# Designing a nanobody against a PaRep2b domain-containing protein

The target was a PaRep2b domain-containing protein from an unclassified Pyrobaculum, possibly a single domain of it.

Target sequence: MEEGRSRSALRLVGLERDGVKVLDVKTEEKDDKLYVTLRAEVDGAAGEYKITFYREGSGARRLMFYVKGEEAVARVVKLVEVLTGERPSVAERPDGLTRIGGAGRHIDALARYEELREAIERWSNR

Starting nanobody, numbered sequentially along the chain: DVQLQASGGGSVQAGGSLRLSCVASQNISNALFVGWYRQVPGSQRERVALILSSVILYAGSVEGRFTISRDNAKNSIYLQMNNLKPEDSAVYYCRAQFKNDYWGQGTQVTVSS

Predicted structure:
């Protein structure tokens, strides 16, 4: 850790912790939602992870993933815990997909990453 | 290569309890997830309970009656089954997912009315 780095900056791309390695990130705002696509390795398996940020009718900020199968669920749960320090919610749907969700605390944790901060702030202030 | 050894099954009357155990041949703390499944002849194997990192999931039919746990020091996964019902009768299989997927040999649970 040499200086030149920002004192409070957290970098998402290149992060490697607890079996999670983030390789790339991109963001897209569309309508009233923010989409974040991560390319990451979780326990040695590369994958692509799409996070949807949205608001409930109450105005509450939420995020979600939709995945299929126990392996994908486990990888997303681990990804969320490593990146945010918080446990996500997990809800199985009748159509065989599993919804993995987060709330304002997860979103605020993600906003600390340099690559996501401005996009999340813009989306949050709409 | 991981070997899982399931035990603790048996016959009990409805309302009774059983504790299933599954011992792994190596450290299970690195498993992506661990769990218990069950199968009745002629049906597909169904998920009973999973530990996915900090998240625990139960089948709706067993929630409140069954408790999954694990002891990483003993490389063991447990299923405490309380208030058993005849429809809980099945072969119960433990599972541990690493890079590869590993299953125990099964242990029979029979609940008589």

All structures and binding effects here were predicted by computation, and none was measured experimentally.

## Trial 1: Binder positions 32, 50 and 54

Together, p.Leu32Phe in CDR1 and p.Leu50Tyr and p.Ser54Val in CDR2 lowered predicted affinity sharply. In the starting design, which remained the incumbent, Leu32 lay against the target's Glu71, Ala74 and Arg75, Leu50 touched Glu70, and Ser54 hydrogen-bonded to Glu81. The variant could not be placed reliably. Added bulk or the lost serine hydroxyl may have contributed, but no swap was isolated.

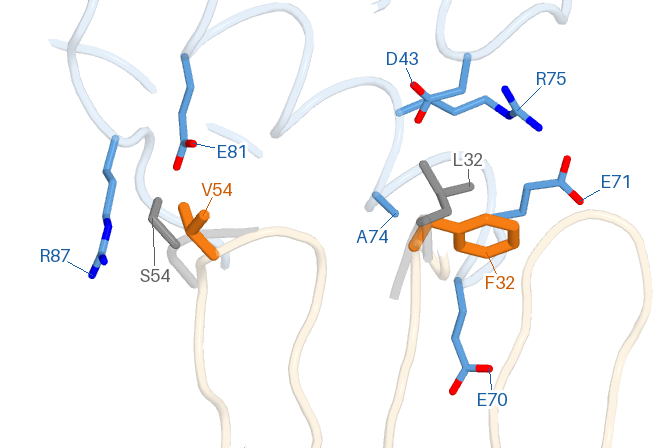
Swaps p.Leu32Phe and p.Ser54Val near the target's Glu71, Ala74, Arg75 and Glu81, with old side chains gray, new ones orange and target residues blue. The close-ups each come from a single predicted structure, whose polar contacts are dashed; some don't hold up in repeat predictions, and the text doesn't count them.

## Trial 2: Binder position 52

The CDR2 swap p.Leu52Met left predicted affinity essentially unchanged. Leucine had touched the target's helical Ala74, and the longer, flexible methionine also reached Glu70 and Val73. This wider contact brought no clear benefit here, so the incumbent stayed.

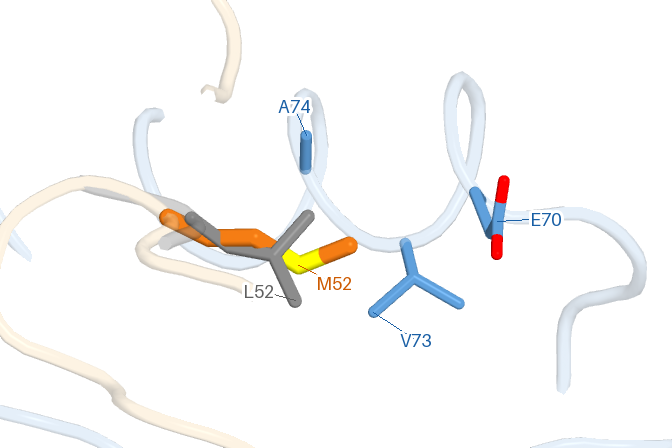
Swap p.Leu52Met beside the target's Glu70, Val73 and Ala74.

## Trial 3: Binder position 97

With p.Gln97Phe in CDR3, predicted affinity increased. Glutamine had only grazed the target's Glu71, whereas phenylalanine rested against it. Glutamate has nonpolar carbons beneath its charged tip, and the ring plausibly covered them. This variant became the incumbent.

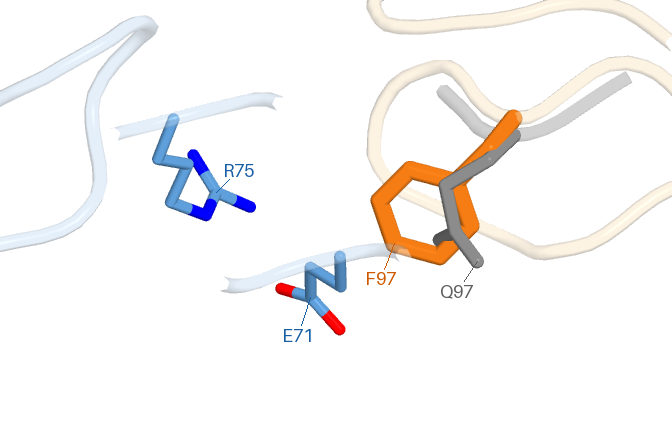
Swap p.Gln97Phe near the target's Glu71 and Arg75.

## Trial 4: Binder position 53

After p.Ser53Gly in CDR2, the design ranked about level with the incumbent. Serine's hydrogen bond to the target's Glu81 gave way to a marginal contact. That bond appeared dispensable, perhaps because the binder's Ser54 also engaged Glu81. The swap was not kept.

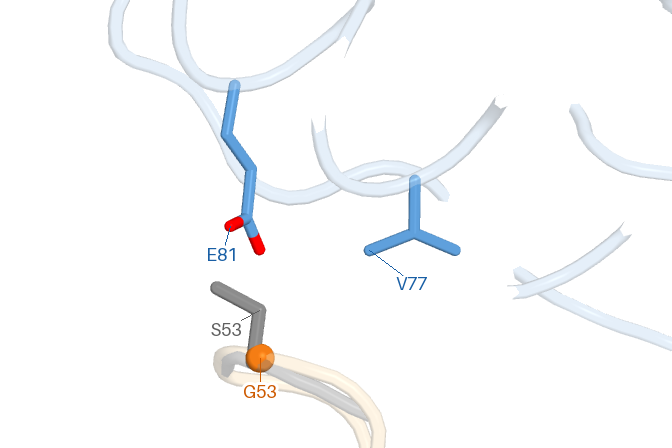
Swap p.Ser53Gly beside the target's Val77 and Glu81.

## Trial 5: Binder position 95

The CDR3 swap p.Arg95His came out behind in the prediction. Arginine had formed a salt bridge with the target's Glu70, while histidine, shorter and mostly neutral, held no lasting contact. The binder's Leu52 newly touched the target's Val73, apparently without compensating. Arg95 was retained.

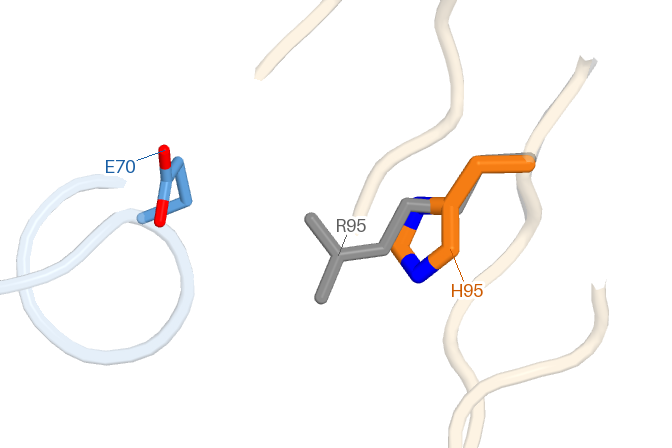
Swap p.Arg95His near the target's Glu70.

## Trial 6: Binder position 52

Made on the incumbent carrying Phe97, p.Leu52Met raised predicted affinity and was carried forward. Methionine again extended leucine's contact with the target's Ala74 to Glu70 and Val73, a plausible gain in nonpolar coverage of the helix. These were the same contacts as in trial 2, so they did not explain the different outcome.

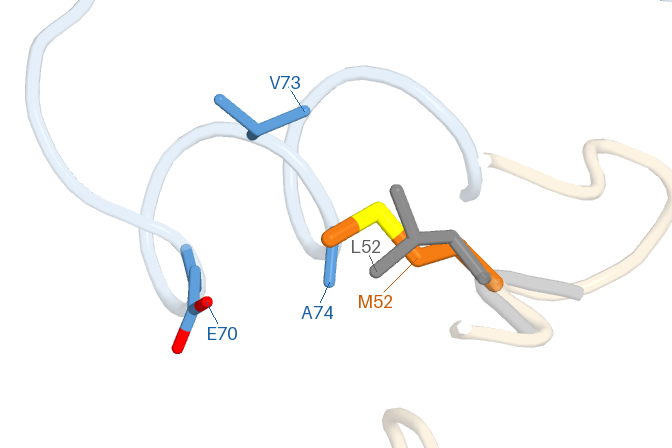
Swap p.Leu52Met alongside the target's Glu70, Val73 and Ala74.

## Trial 7: Binder position 95

On the incumbent with Met52 and Phe97, p.Arg95His made no appreciable difference to predicted affinity. The salt bridge to the target's Glu70 disappeared again, and the binder's framework Tyr37 lost its packing against that residue. The contacts did not explain why these losses were tolerated, though the bridge's value may have depended on its surroundings. The incumbent kept arginine.

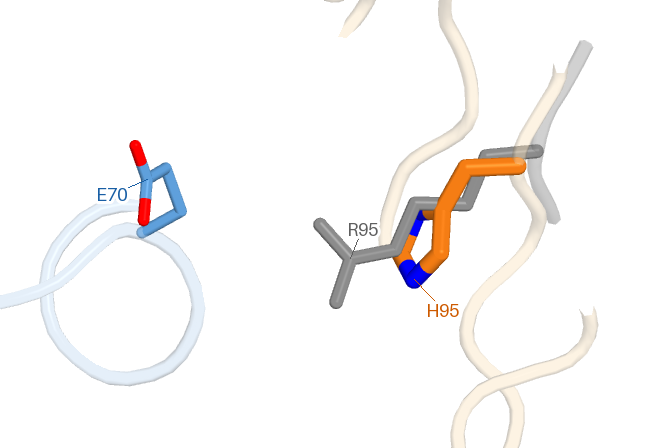
Swap p.Arg95His with the target's Glu70.

## Trial 8: Binder positions 33, 53 and 54

Combining p.Phe33Arg in CDR1 with p.Ser53Arg and p.Ser54Tyr gave a design that ranked far worse. Phe33 had covered the target's Glu70 and Ala74, both serines had hydrogen-bonded to Glu81, and Ser54 had also touched Arg87. No dependable binding arrangement emerged, and the set was dropped. Losing the Phe33 ring or crowding Glu81 could each have been responsible.

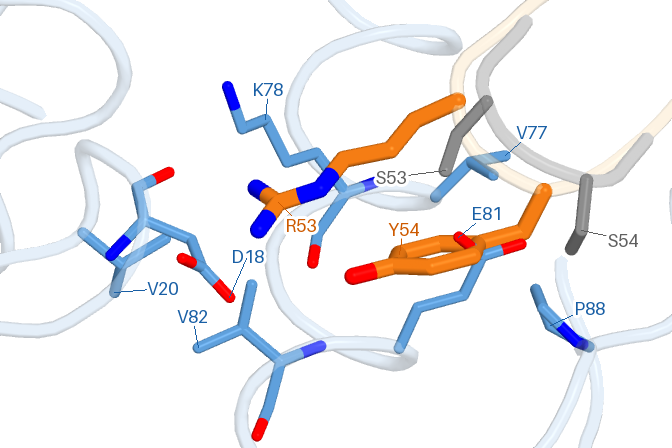
Swaps p.Ser54Tyr and p.Ser53Arg near the target's Val77, Lys78 and Glu81, with the variant superimposed on the incumbent's pose.

## Trial 9: Binder position 54

Predicted affinity held steady with p.Ser54Thr. Threonine preserved both the backbone and side-chain hydrogen bonding to the target's Glu81, and exchanged serine's contact with Arg87 for packing against Glu81. Keeping a small hydroxyl side chain probably made the swap tolerable, but the incumbent was unchanged.

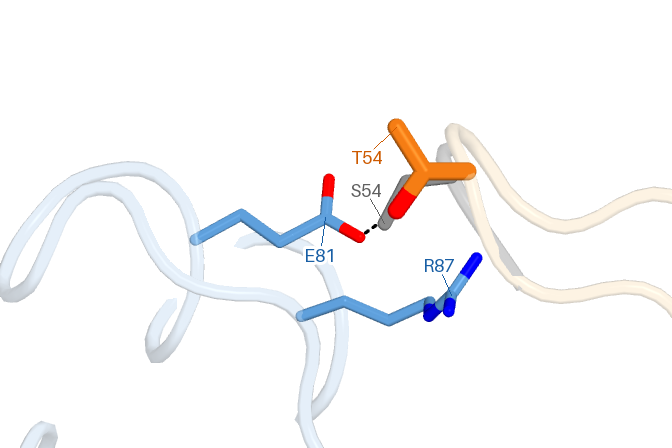
Swap p.Ser54Thr beside the target's Glu81 and Arg87.

## Trial 10: Binder positions 30, 53 and 98

A variant with p.Asn30Gly in CDR1, p.Ser53Met in CDR2 and p.Phe98Asp in CDR3 came out ahead in the prediction. Position 30 only brushed the target's Asp43 before and after, and position 98 had no persistent target contact in either form. Met53 replaced serine's hydrogen bond to Glu81 with packing along Val77, Lys78 and Glu81.

A flexible nonpolar chain suits valine and the carbon stems of charged residues, but the gain could not be assigned to methionine alone. All three swaps entered the incumbent.

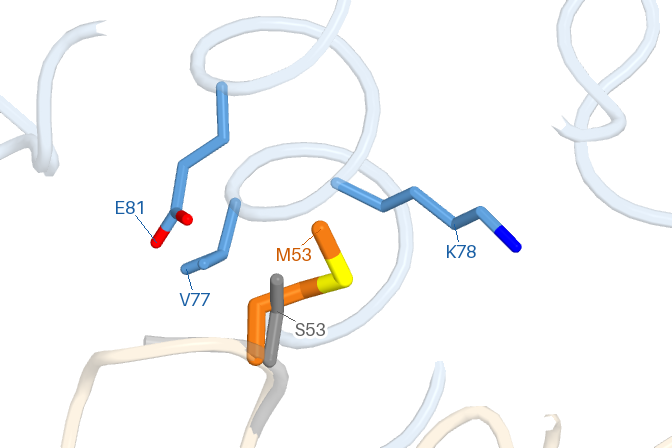
Swap p.Ser53Met beside the target's Val77, Lys78 and Glu81.

## Trial 11: Binder position 57

Predicted affinity decreased with p.Leu57Arg in CDR2. Leucine had rested on the target's strand residue Val90. Arginine kept that contact and added packing and a salt bridge with Glu92, so the contacts alone did not account for the decline. Possibly the bridge failed to repay the cost of stripping water from the charges. Leu57 stayed.

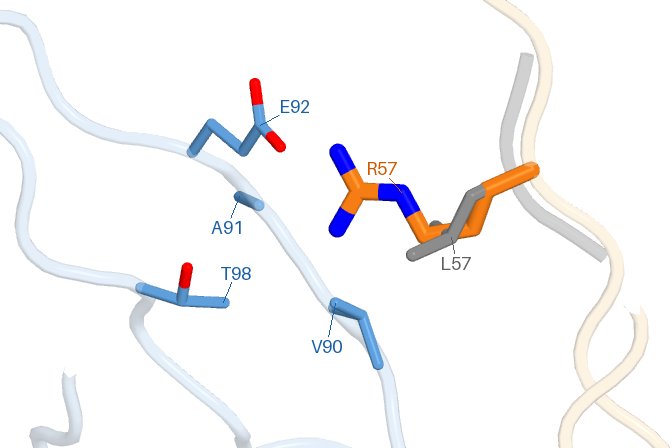
Swap p.Leu57Arg near the target's Val90 and Glu92.

## Trial 12: Binder position 55

The CDR2 swap p.Val55Tyr ranked far worse and was discarded. Valine had nestled among the target's Val77, Arg87, Pro88 and Val90. Tyrosine kept Arg87 and Val90 and hydrogen-bonded to the Val90 backbone, but lost Val77 and Pro88. The binder's Leu57 also moved from Val90 to Glu92. The ring was probably too large for this niche.

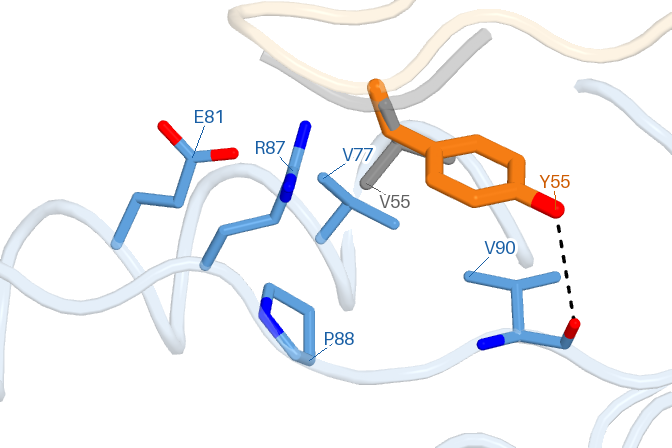
Swap p.Val55Tyr among the target's Val77, Arg87, Pro88 and Val90.

## Trial 13: Binder position 55

With p.Val55Met, predicted affinity was much lower. Methionine touched the same target residues as valine, namely Val77, Arg87, Pro88 and Val90, so no lost contact explained the result. Taken with tyrosine, it suggested that the niche preferred a compact, branched side chain. The incumbent kept Val55.

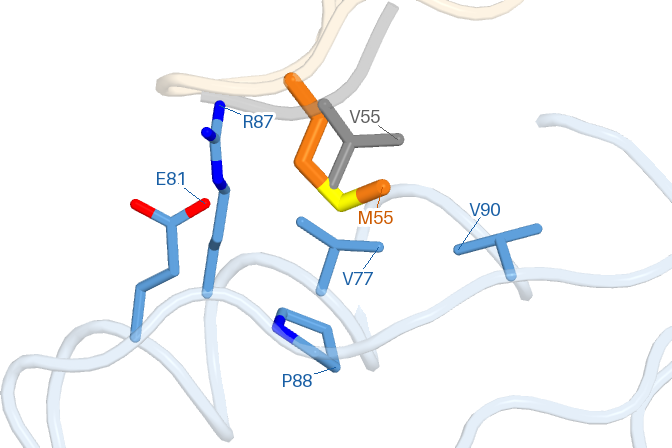
Swap p.Val55Met among the target's Val77, Arg87, Pro88 and Val90.

## Trial 14: Binder positions 33, 54 and 55

The combination of p.Phe33Tyr, p.Ser54Asp and p.Val55Phe fell far behind in the prediction and was not adopted. Phe33 had met the target's Glu70 and Ala74, Ser54 had bonded to Glu81, and Val55 had filled its niche, but the variant's placement was uncertain. Aspartate might have repelled Glu81, and phenylalanine might have overfilled the niche, although the individual effects were inseparable.

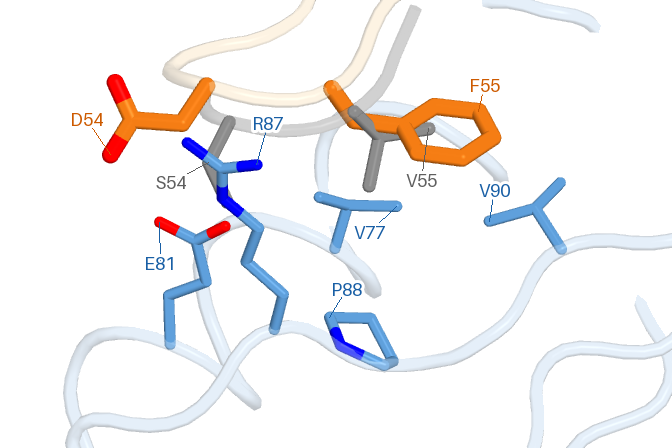
Swaps p.Val55Phe and p.Ser54Asp near the target's Val77, Glu81, Arg87 and Val90.

## Trial 15: Binder position 33

On its own, p.Phe33Asn caused a large decrease in predicted affinity. Phenylalanine had lain against the target's Glu70 and Ala74. With the small, polar asparagine, the binder adopted a different pose, in which this residue merely skimmed the target's Lys68. The ring seemed to help anchor the binder on the helix, and it was retained.

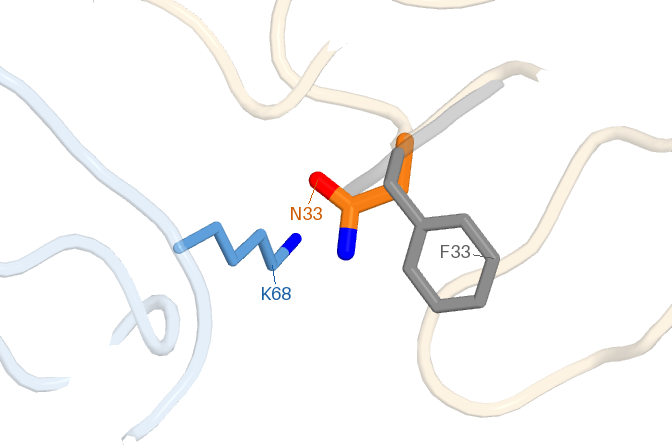
Swap p.Phe33Asn near the target's Lys68, with the incumbent superimposed on the variant's pose.

## Trial 16: Binder position 95

Following p.Arg95Asn, the design ranked much worse. The salt bridge to the target's Glu70 vanished, the pose shifted, and asparagine made only faint contact with the target's Arg93. The binder's Tyr37 also lost its packing against Glu70. Histidine had suffered both losses in trial 7 without penalty, so the shift, or a poorer fit of asparagine within the binder, may have mattered more. Arg95 stayed.

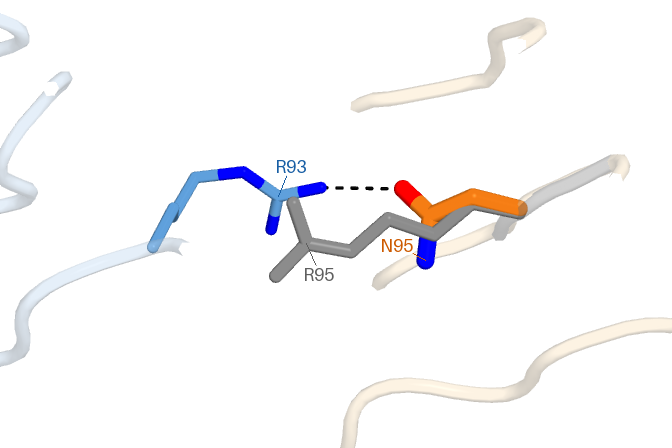
Swap p.Arg95Asn near the target's Arg93, with the incumbent superimposed on the variant's pose.

## The best design and what this target wants

The best design was the incumbent from trial 10, carrying p.Asn30Gly, p.Leu52Met, p.Ser53Met, p.Gln97Phe and p.Phe98Asp. It ranked far better than the start, and its interface was predicted with confidence.

Final sequence: DVQLQASGGGSVQAGGSLRLSCVASQNISGALFVGWYRQVPGSQRERVALIMMSVILYAGSVEGRFTISRDNAKNSIYLQMNNLKPEDSAVYYCRAFDKNDYWGQGTQVTVSS

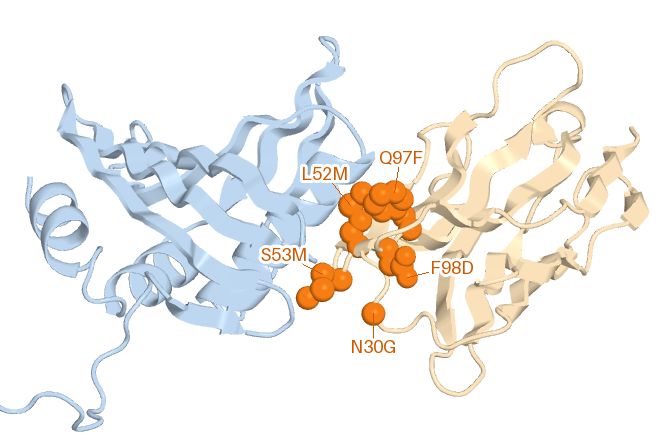
The final complex, with the target pale blue, the binder pale orange and side chains that differ from the start as orange spheres.

The predictions favored nonpolar coverage of the target's helical face from Glu70 to Glu81. On the binder, that meant an aromatic ring at 33, phenylalanine at 97 and, with Phe97 present, methionine at 52. Methionine at 53 also fitted, though it was tested only alongside other swaps. Toward the target's Val90, compact valine at 55 and leucine at 57 were preferred.

Polar contacts framed this surface. Serine or threonine at binder position 54 served the target's Glu81, and arginine at 95, paired with Glu70, was never bettered. The binder's Tyr37 hydrogen-bonded to Glu70, Arg47 paired with Glu92, and Leu32 and Leu50 lay on the helix, but none of these was varied alone.

The predictions argued against enlarging binder position 55, putting asparagine at 33 or 95, and placing arginine at 57, even though it offered a new salt bridge.